Designing a minibinder for a HEAT repeat domain-containing protein from Muribaculaceae

Target sequence: MEEVNRMLLTEIKRRFFVFRNGLIADTLRQQGSPYRYIFGLNLPQLSEIAKTIPHSADMAMALIDNDNTRESQLIAPLVFPNIEMTEAIAIEWLRKAKSTEAIDVFCLKQLRENSLAENIISEIQYSDSDLDRYAVLRLLFGLIPNKMDFAKRYALSELERNNDVTRFSAMQLLNEIEFIDADKTSQ

Starting binder sequence: MKKDRERYKKIIADLIEFLKSGKPSSKAAKAALKAAKEAEEEVSKTDDPEIKELFFFYMDQLEFFLN

This is the structural model for those sequences.
Amino acid sequence: MEEVNRMLLTEIKRRFFVFRNGLIADTLRQQGSPYRYIFGLNLPQLSEIAKTIPHSADMAMALIDNDNTRESQLIAPLVFPNIEMTEAIAIEWLRKAKSTEAIDVFCLKQLRENSLAENIISEIQYSDSDLDRYAVLRLLFGLIPNKMDFAKRYALSELERNNDVTRFSAMQLLNEIEFIDADKTSQ
Amino acid sequence: MKKDRERYKKIIADLIEFLKSGKPSSKAAKAALKAAKEAEEEVSKTDDPEIKELFFFYMDQLEFFLN
Repeated sequence: MEEVNRMLLTEIKRRFFVFRNGLIADTLRQQGSPYRYIFGLNLPQLSEIAKTIPHSADMAMALIDNDNTRESQLIAPLVFPNIEMTEAIAIEWLRKAKSTEAIDVFCLKQLRENSLAENIISEIQYSDSDLDRYAVLRLLFGLIPNKMDFAKRYALSELERNNDVTRFSAMQLLNEIEFIDADKTSQ
Repeated sequence: MKKDRERYKKIIADLIEFLKSGKPSSKAAKAALKAAKEAEEEVSKTDDPEIKELFFFYMDQLEFFLN
């Protein structure tokens, strides 16, 4: 397990390096990406790399544990076998993610189409973590038009907090709620 | 040209806005992707490598999320 995974992780990093884009990496860092290493790959490139590596919980957890490398945390949700996803694993994952980008990919690929989102929100909705509150907003995007009243209250509370990590997503969630209401009445 | 650069920068800014909001499935996000797709060929021919790289990076990112 350890030796095979270490060899695979070394090869995966080499693939990131081969496809690196310095201009994109510089732009991401200027926009506040927190990682020590940024290679600048886009998600379709990471998806192609993911097709060539083992899809296992062990591999995915090793990839998310590498919180020094942007691409390692982004590719991890692409190789986790979704049938094995649980509330406990998802909460652990969210605690390891270092960026809103890593949370976005995780929520999209592992949580968009399962019932875990409400349970996760229930568990972390009162967290002091900026990234946890960002994740709640992200999950609520996937739940509306269900839970509209809760989503509206939560987003308004986050706007009042005026936190740089959450305020733009909170504003956009409110706009999406208004869009849904306006679309229904314009029919 | 300068007008073309400003137009492409505006498309890039719109793509970034929807990616940062977590709003990939909205009607507005789909419209932003459609606008980028309509400009794709002319951007691919531009001599501005920064615009070209950022445009395709963010267009591909938003398209990935809209799947």

All structures and binding effects described here are inferred by computation, not observed in experiments.

1. Q: What happens when the binder takes glycine 22 to aspartate in a loop, with glutamate 53 to alanine and aspartate 60 to valine in helix 3?

A: Predicted affinity decreases sharply. In the starting design, these positions hydrogen-bond to target Arg138 (through the Gly22 backbone), Asn21 and Asn42, respectively. Alanine and valine cannot make side-chain hydrogen bonds, but the mutant has no reliable modelled placement, so the cause is uncertain. The starting design remains the incumbent, the best so far.

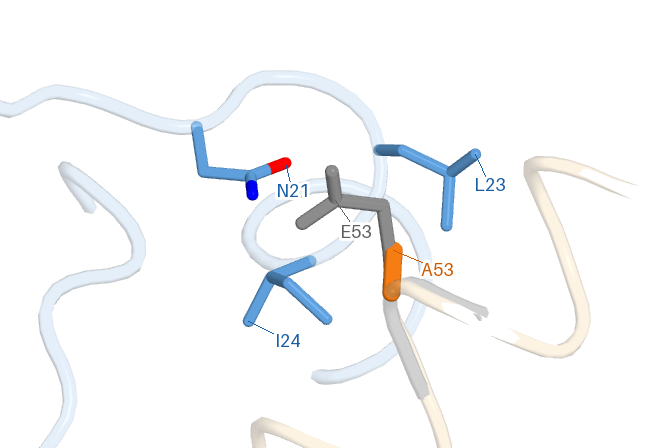
Glutamate 53 to alanine, overlaid on the earlier pose near target Asn21, Leu23 and Ile24, with the old side chain gray, the new one orange and target residues blue. Here and below, any dashes link polar atoms that lie close in one sampled model; the text counts only contacts that most of the models share.

2. Q: How does the binder fare with glutamate 17 to serine in helix 1 and leucine 54 to tryptophan in helix 3?

A: It is predicted to bind far more weakly. The incumbent's Glu17 hydrogen-bonds to target Gln172, and its Leu54 rests against target Leu23 and Thr27. Serine may be too short or tryptophan too bulky, though the mutant's position is too uncertain to tell.

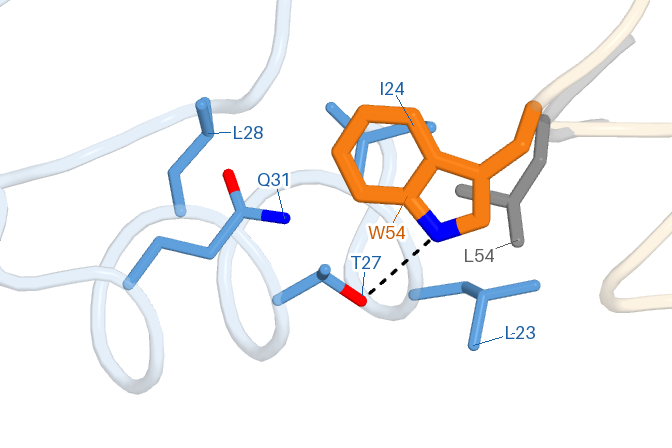
Leucine 54 to tryptophan, with target Leu23, Ile24 and Thr27.

3. Q: What follows from glutamate 17 to arginine, lysine 27 to proline in helix 2, and glutamine 61 to leucine in helix 3?

A: Predicted affinity decreases greatly, and no dependable complex emerges. Arginine reverses the charge facing target Gln172. Proline could distort the helix where binder Lys27 meets target Phe179 and forms a salt bridge with Asp183. Leucine lacks the amide with which binder Gln61 hydrogen-bonds to target Glu101 and the Leu43 backbone. Any of these could contribute.

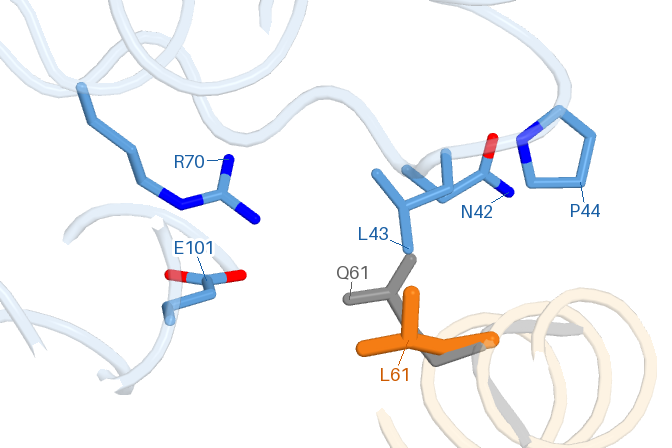
Glutamine 61 to leucine, overlaid on the earlier pose beside target Asn42, Leu43 and Glu101.

4. Q: What is the effect of lysine 20 to leucine in helix 1, lysine 23 to arginine in the loop, and glutamine 61 to methionine?

A: The mutant is predicted to bind much more weakly. Binder position 20 loses its backbone hydrogen bond to target Ser169. Arg23 keeps target Phe141 but loses the Glu176 salt bridge. Met61 still lies against target Asn42 and Leu43 without either hydrogen bond, suggesting that packing alone is insufficient there, although the changes are not separated.

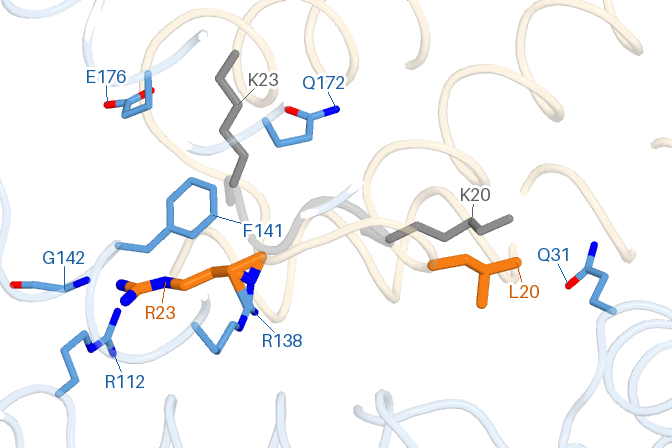
Lysine 23 to arginine and lysine 20 to leucine, with target Arg138, Phe141 and Glu176.

5. Q: What about lysine 20 to histidine, glycine 22 to glutamine, and phenylalanine 64 to valine in helix 3?

A: Predicted affinity is about unchanged, and the incumbent stays. Binder positions 20 and 22 lose their backbone hydrogen bonds and only graze the target. The smaller Val64 keeps target Leu43 and Pro44 but no longer reaches Leu108 or Lys109. Binder Leu54 gains target Ile24, yet the contacts do not readily explain why the losses cost so little.

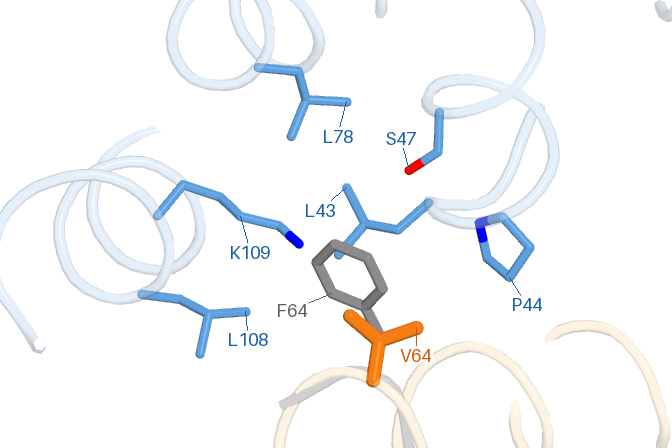
Phenylalanine 64 to valine, with target Leu43, Pro44, Leu108 and Lys109.

6. Q: How do glutamate 17 to arginine, phenylalanine 57 to leucine in helix 3, and glutamine 61 to methionine perform together?

A: Predicted affinity decreases steeply, leaving no trustworthy pose. Leucine offers less surface than the binder's Phe57 ring, which covers target Ile24 and Asn42. The other changes have each appeared in a poorly performing mutant already, so the ring's importance remains unclear.

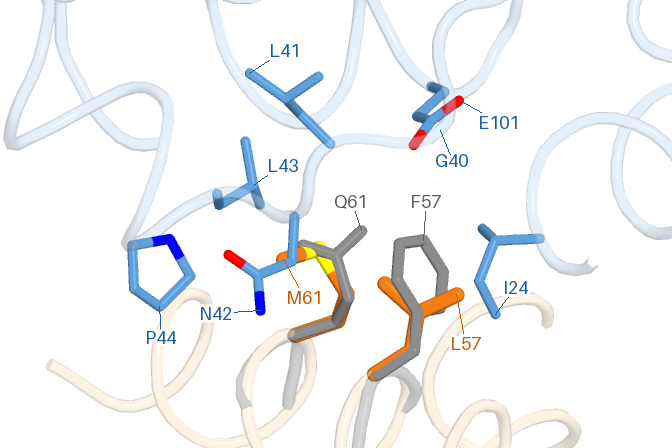
Glutamine 61 to methionine and phenylalanine 57 to leucine, overlaid on the earlier pose near target Ile24, Asn42 and Leu43.

7. Q: What comes of glutamine 61 to valine with phenylalanine 65 to tyrosine, both in helix 3?

A: Far weaker binding is predicted, and the mutant cannot be placed with confidence. Valine removes the hydrogen-bonding amide at binder position 61 and is less suited to a helix. Tyrosine adds a hydroxyl to a ring that sits against target Leu43, Asp104, Val105 and Leu108. This mutant cannot distinguish the two effects.

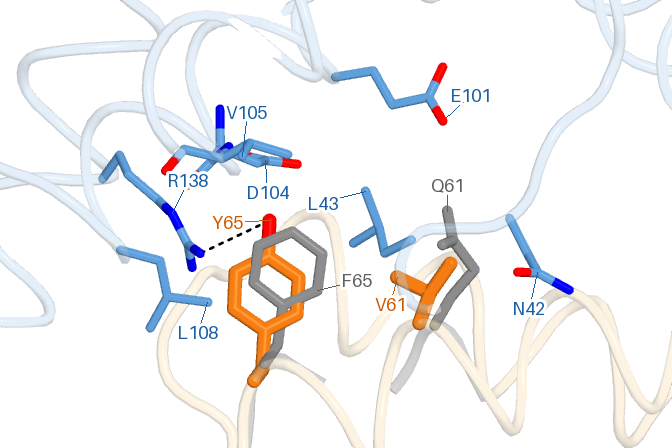
Phenylalanine 65 to tyrosine and glutamine 61 to valine, with target Asn42, Leu43, Val105 and Leu108.

8. Q: How does the binder respond to lysine 23 to alanine and glutamine 61 to asparagine?

A: Predicted affinity increases, making this mutant the incumbent. Binder Ala23 gives up the salt bridge to target Glu176 but touches Phe141 and Gln172. The shorter Asn61 loses target Glu101 while keeping its packing on Asn42 and Leu43 and its hydrogen bond to the Leu43 backbone. Both acidic partners therefore seem dispensable, whereas that backbone bond may be what the hydrophobic replacements lack. Neither change can take sole credit.

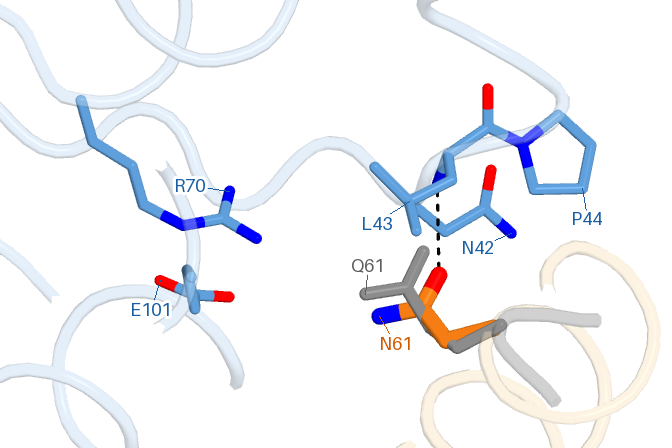
Glutamine 61 to asparagine, with target Asn42, Leu43 and Glu101.

9. Q: What do lysine 27 to tyrosine and phenylalanine 64 to methionine do to the new incumbent?

A: Predicted affinity decreases substantially. Binder Tyr27 retains target Phe179 and adds a backbone hydrogen bond to Glu176. Met64 holds target Leu43 and Pro44 but loses Ser47, Leu108 and Lys109. Valine had a similarly reduced footprint in mutant 5 without a net penalty, so these contacts do not fully explain the result.

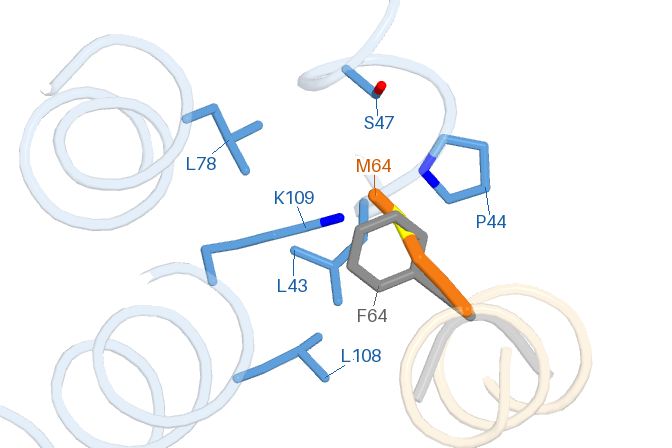
Phenylalanine 64 to methionine, with target Leu43, Pro44, Ser47, Leu108 and Lys109.

10. Q: What results from serine 21 to valine in helix 1 and asparagine 61 to valine?

A: This mutant is predicted to bind much more weakly and has no reliable pose. The incumbent's Ser21 nestles against target Phe168 and Gln172 and hydrogen-bonds to Ser169 through its backbone, a fit that branched valine might crowd. Val61 again lacks a side chain that can bond to the target's Leu43 backbone.

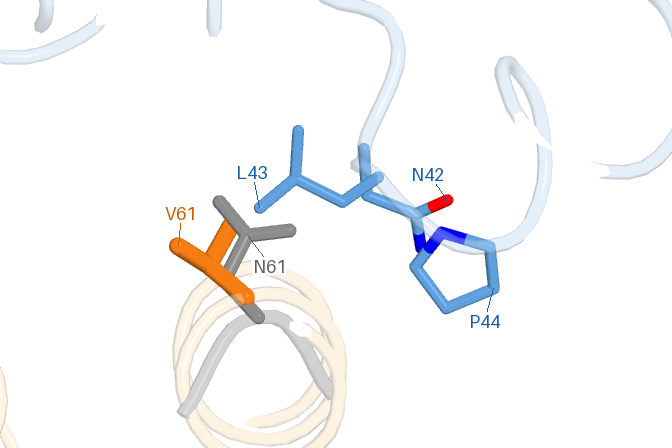
Asparagine 61 to valine, overlaid on the earlier pose beside target Asn42, Leu43 and Pro44.

11. Q: How do glutamate 53 to glutamine and aspartate 60 to asparagine affect binding?

A: The mutant is predicted to bind more tightly and becomes the incumbent. Binder Gln53 preserves the hydrogen bond to target Asn21 and adds packing on Leu23, while Asn60 stays against Pro44. Neutral amides may be easier to bury beside these nonpolar residues than charged carboxylates. Elsewhere, binder Phe57 gains target Leu41 and Ser26 gains Phe141, while Gly22 loses Arg138 and Leu54 loses Leu23.

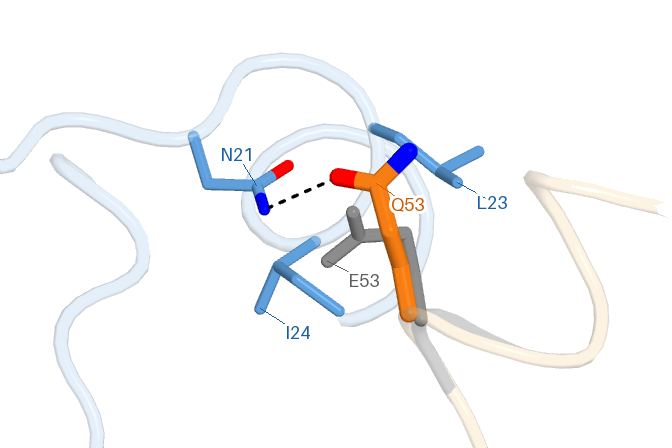
Glutamate 53 to glutamine, with target Asn21, Leu23 and Ile24.

12. Q: What happens with tyrosine 58 to phenylalanine and phenylalanine 65 to isoleucine, both in helix 3?

A: A large decrease in affinity is predicted. Without its hydroxyl, binder residue 58 loses the hydrogen bond to target Gln31. Ile65 keeps target Leu43 and Leu108 but misses Asp104 and Val105. Binder Phe57 and Phe64 also lose target Leu41 and Leu108, respectively, suggesting a looser fit along the helix.

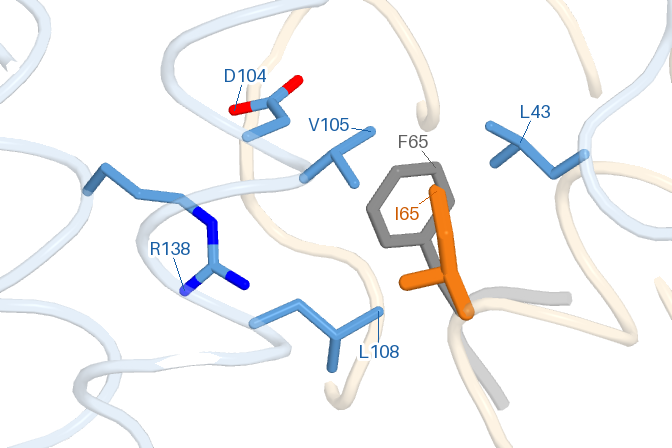
Phenylalanine 65 to isoleucine, with target Leu43, Asp104, Val105 and Leu108.

13. Q: What is the outcome of leucine 15 to methionine and lysine 20 to glutamine in helix 1, plus proline 24 to threonine in the loop?

A: Predicted affinity increases, and all three changes join the incumbent. Binder Gln20 trades a backbone hydrogen bond to target Ser169 for a hydrogen bond to Gln31, a natural partner for another amide. Met15 makes no lasting target contact, and Thr24, like proline, only brushes target Arg138. Binder Glu17 and Ala23 regain target Gln172, though Ser26 loses Phe141. Gln20 is a plausible contributor but is not tested alone.

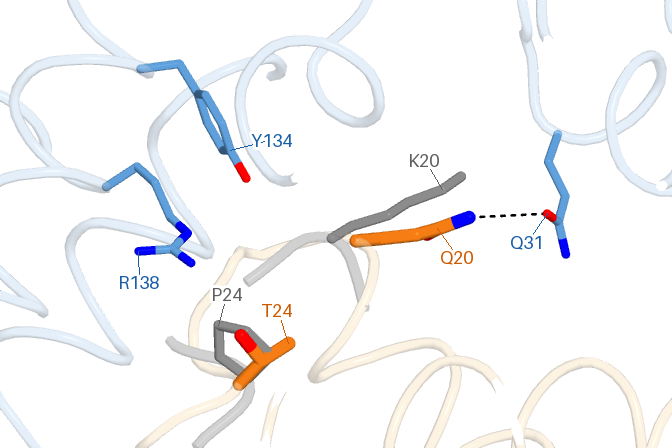
Lysine 20 to glutamine and proline 24 to threonine, with target Gln31, Tyr134 and Arg138.

14. Q: How does the binder fare with leucine 19 to glycine in helix 1 and alanine 23 to valine?

A: It is predicted to bind far more weakly. Binder Leu19 only skims target Asp104, but glycine could destabilize its helix. Val23 leaves target Phe141 and Gln172 and lightly touches Arg112. Binder Glu17, Gln20 and Ser21 all lose their former hydrogen bonds, which points to a shift of this region that a new Gln20 backbone bond to target Arg138 does not offset.

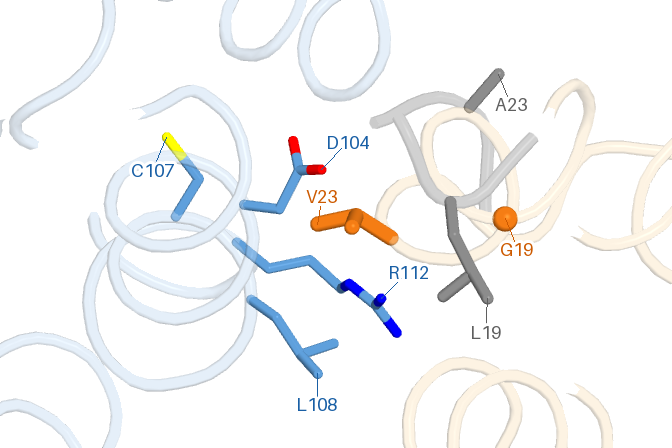
Alanine 23 to valine and leucine 19 to glycine, with the old binder overlaid on the new pose near target Asp104, Leu108 and Arg112.

15. Q: What follows from glycine 22 to phenylalanine and glutamine 53 to tyrosine?

A: Predicted affinity decreases markedly, and the binder sits differently. Its residue 22 loses a backbone hydrogen bond to target Tyr134 and has no stable contact. Tyr53 lies against target Cys107, Leu108 and Gly142 instead of Asn21 and Leu23. One or both rings may be incompatible with the original fit.

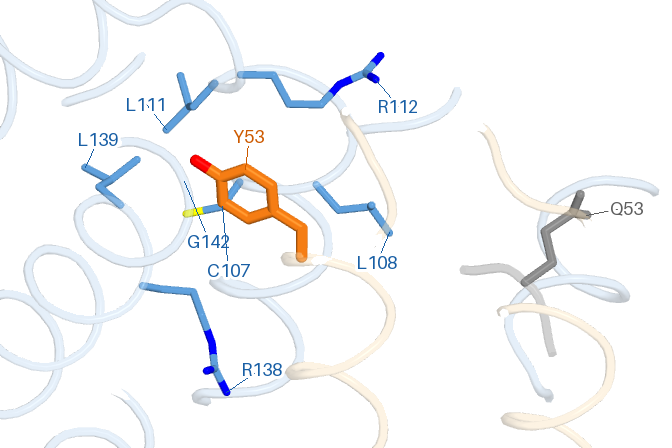
Glutamine 53 to tyrosine, with the old binder overlaid on the new pose near target Cys107, Leu108 and Gly142.

16. Q: What do glutamate 50 to aspartate and phenylalanine 65 to tyrosine, both in helix 3, do?

A: Predicted affinity holds roughly steady, so neither change is kept. Binder Asp50 still touches target Leu23, and Tyr65 preserves the ring's contacts with target Leu43, Asp104, Val105 and Leu108. The hydroxyl appears tolerated, making Val61 the likelier cause of the decrease in mutant 7.

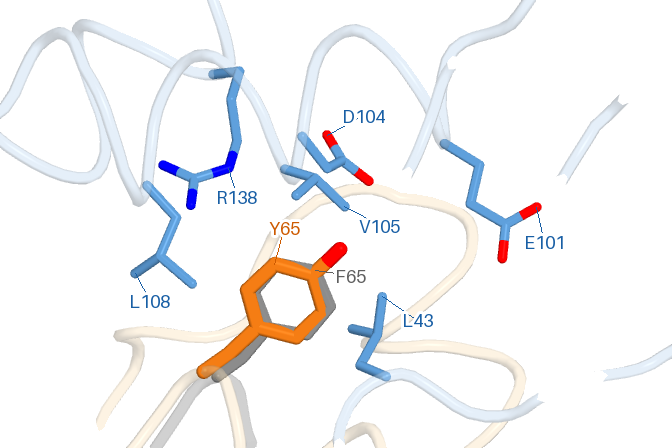
Phenylalanine 65 to tyrosine, with target Leu43, Asp104, Val105 and Leu108.

The best design is mutant 13, which also carries the changes from mutants 8 and 11. It has a confidently modelled interface and is predicted to bind far more tightly than the starting design.

Final binder sequence: MKKDRERYKKIIADMIEFLQSGATSSKAAKAALKAAKEAEEEVSKTDDPEIKQLFFFYMNNLEFFLN

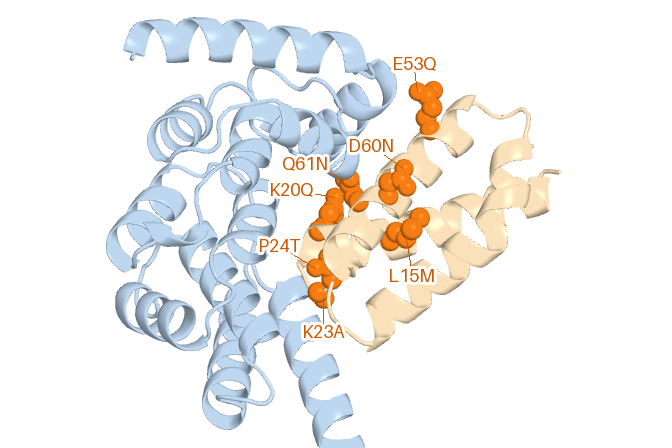
The whole final complex, with the target pale blue, the binder pale orange and side chains that differ from the start as orange spheres.

What does this target want from a binder? Every mutant combines changes, so single-position preferences are inferences. On binder helix 3, the predictions favor a hydrogen-bonding amide at 61 facing the target's Leu43 backbone, and neutral amides at 53 and 60 beside target Asn21 and Pro44. They favor an aromatic ring at 65 against target Leu43, Val105 and Leu108, and Tyr58 for its bond to Gln31. Binder Leu54, Phe57 and Phe64 supply further packing, although valine at 64 is tolerated in one combination.

Around binder helix 1 and its loop, the predictions favor Glu17 toward target Gln172, Gln20 toward Gln31, and small residues at 21 to 23 near Tyr134, Phe141, Ser169 and Gln172, with glutamine also tolerated at 22. They weigh most consistently against hydrophobic residues at binder position 61 and, less firmly, against bulky rings introduced at 22, 53 or 54 and glycine or proline introduced into the helices.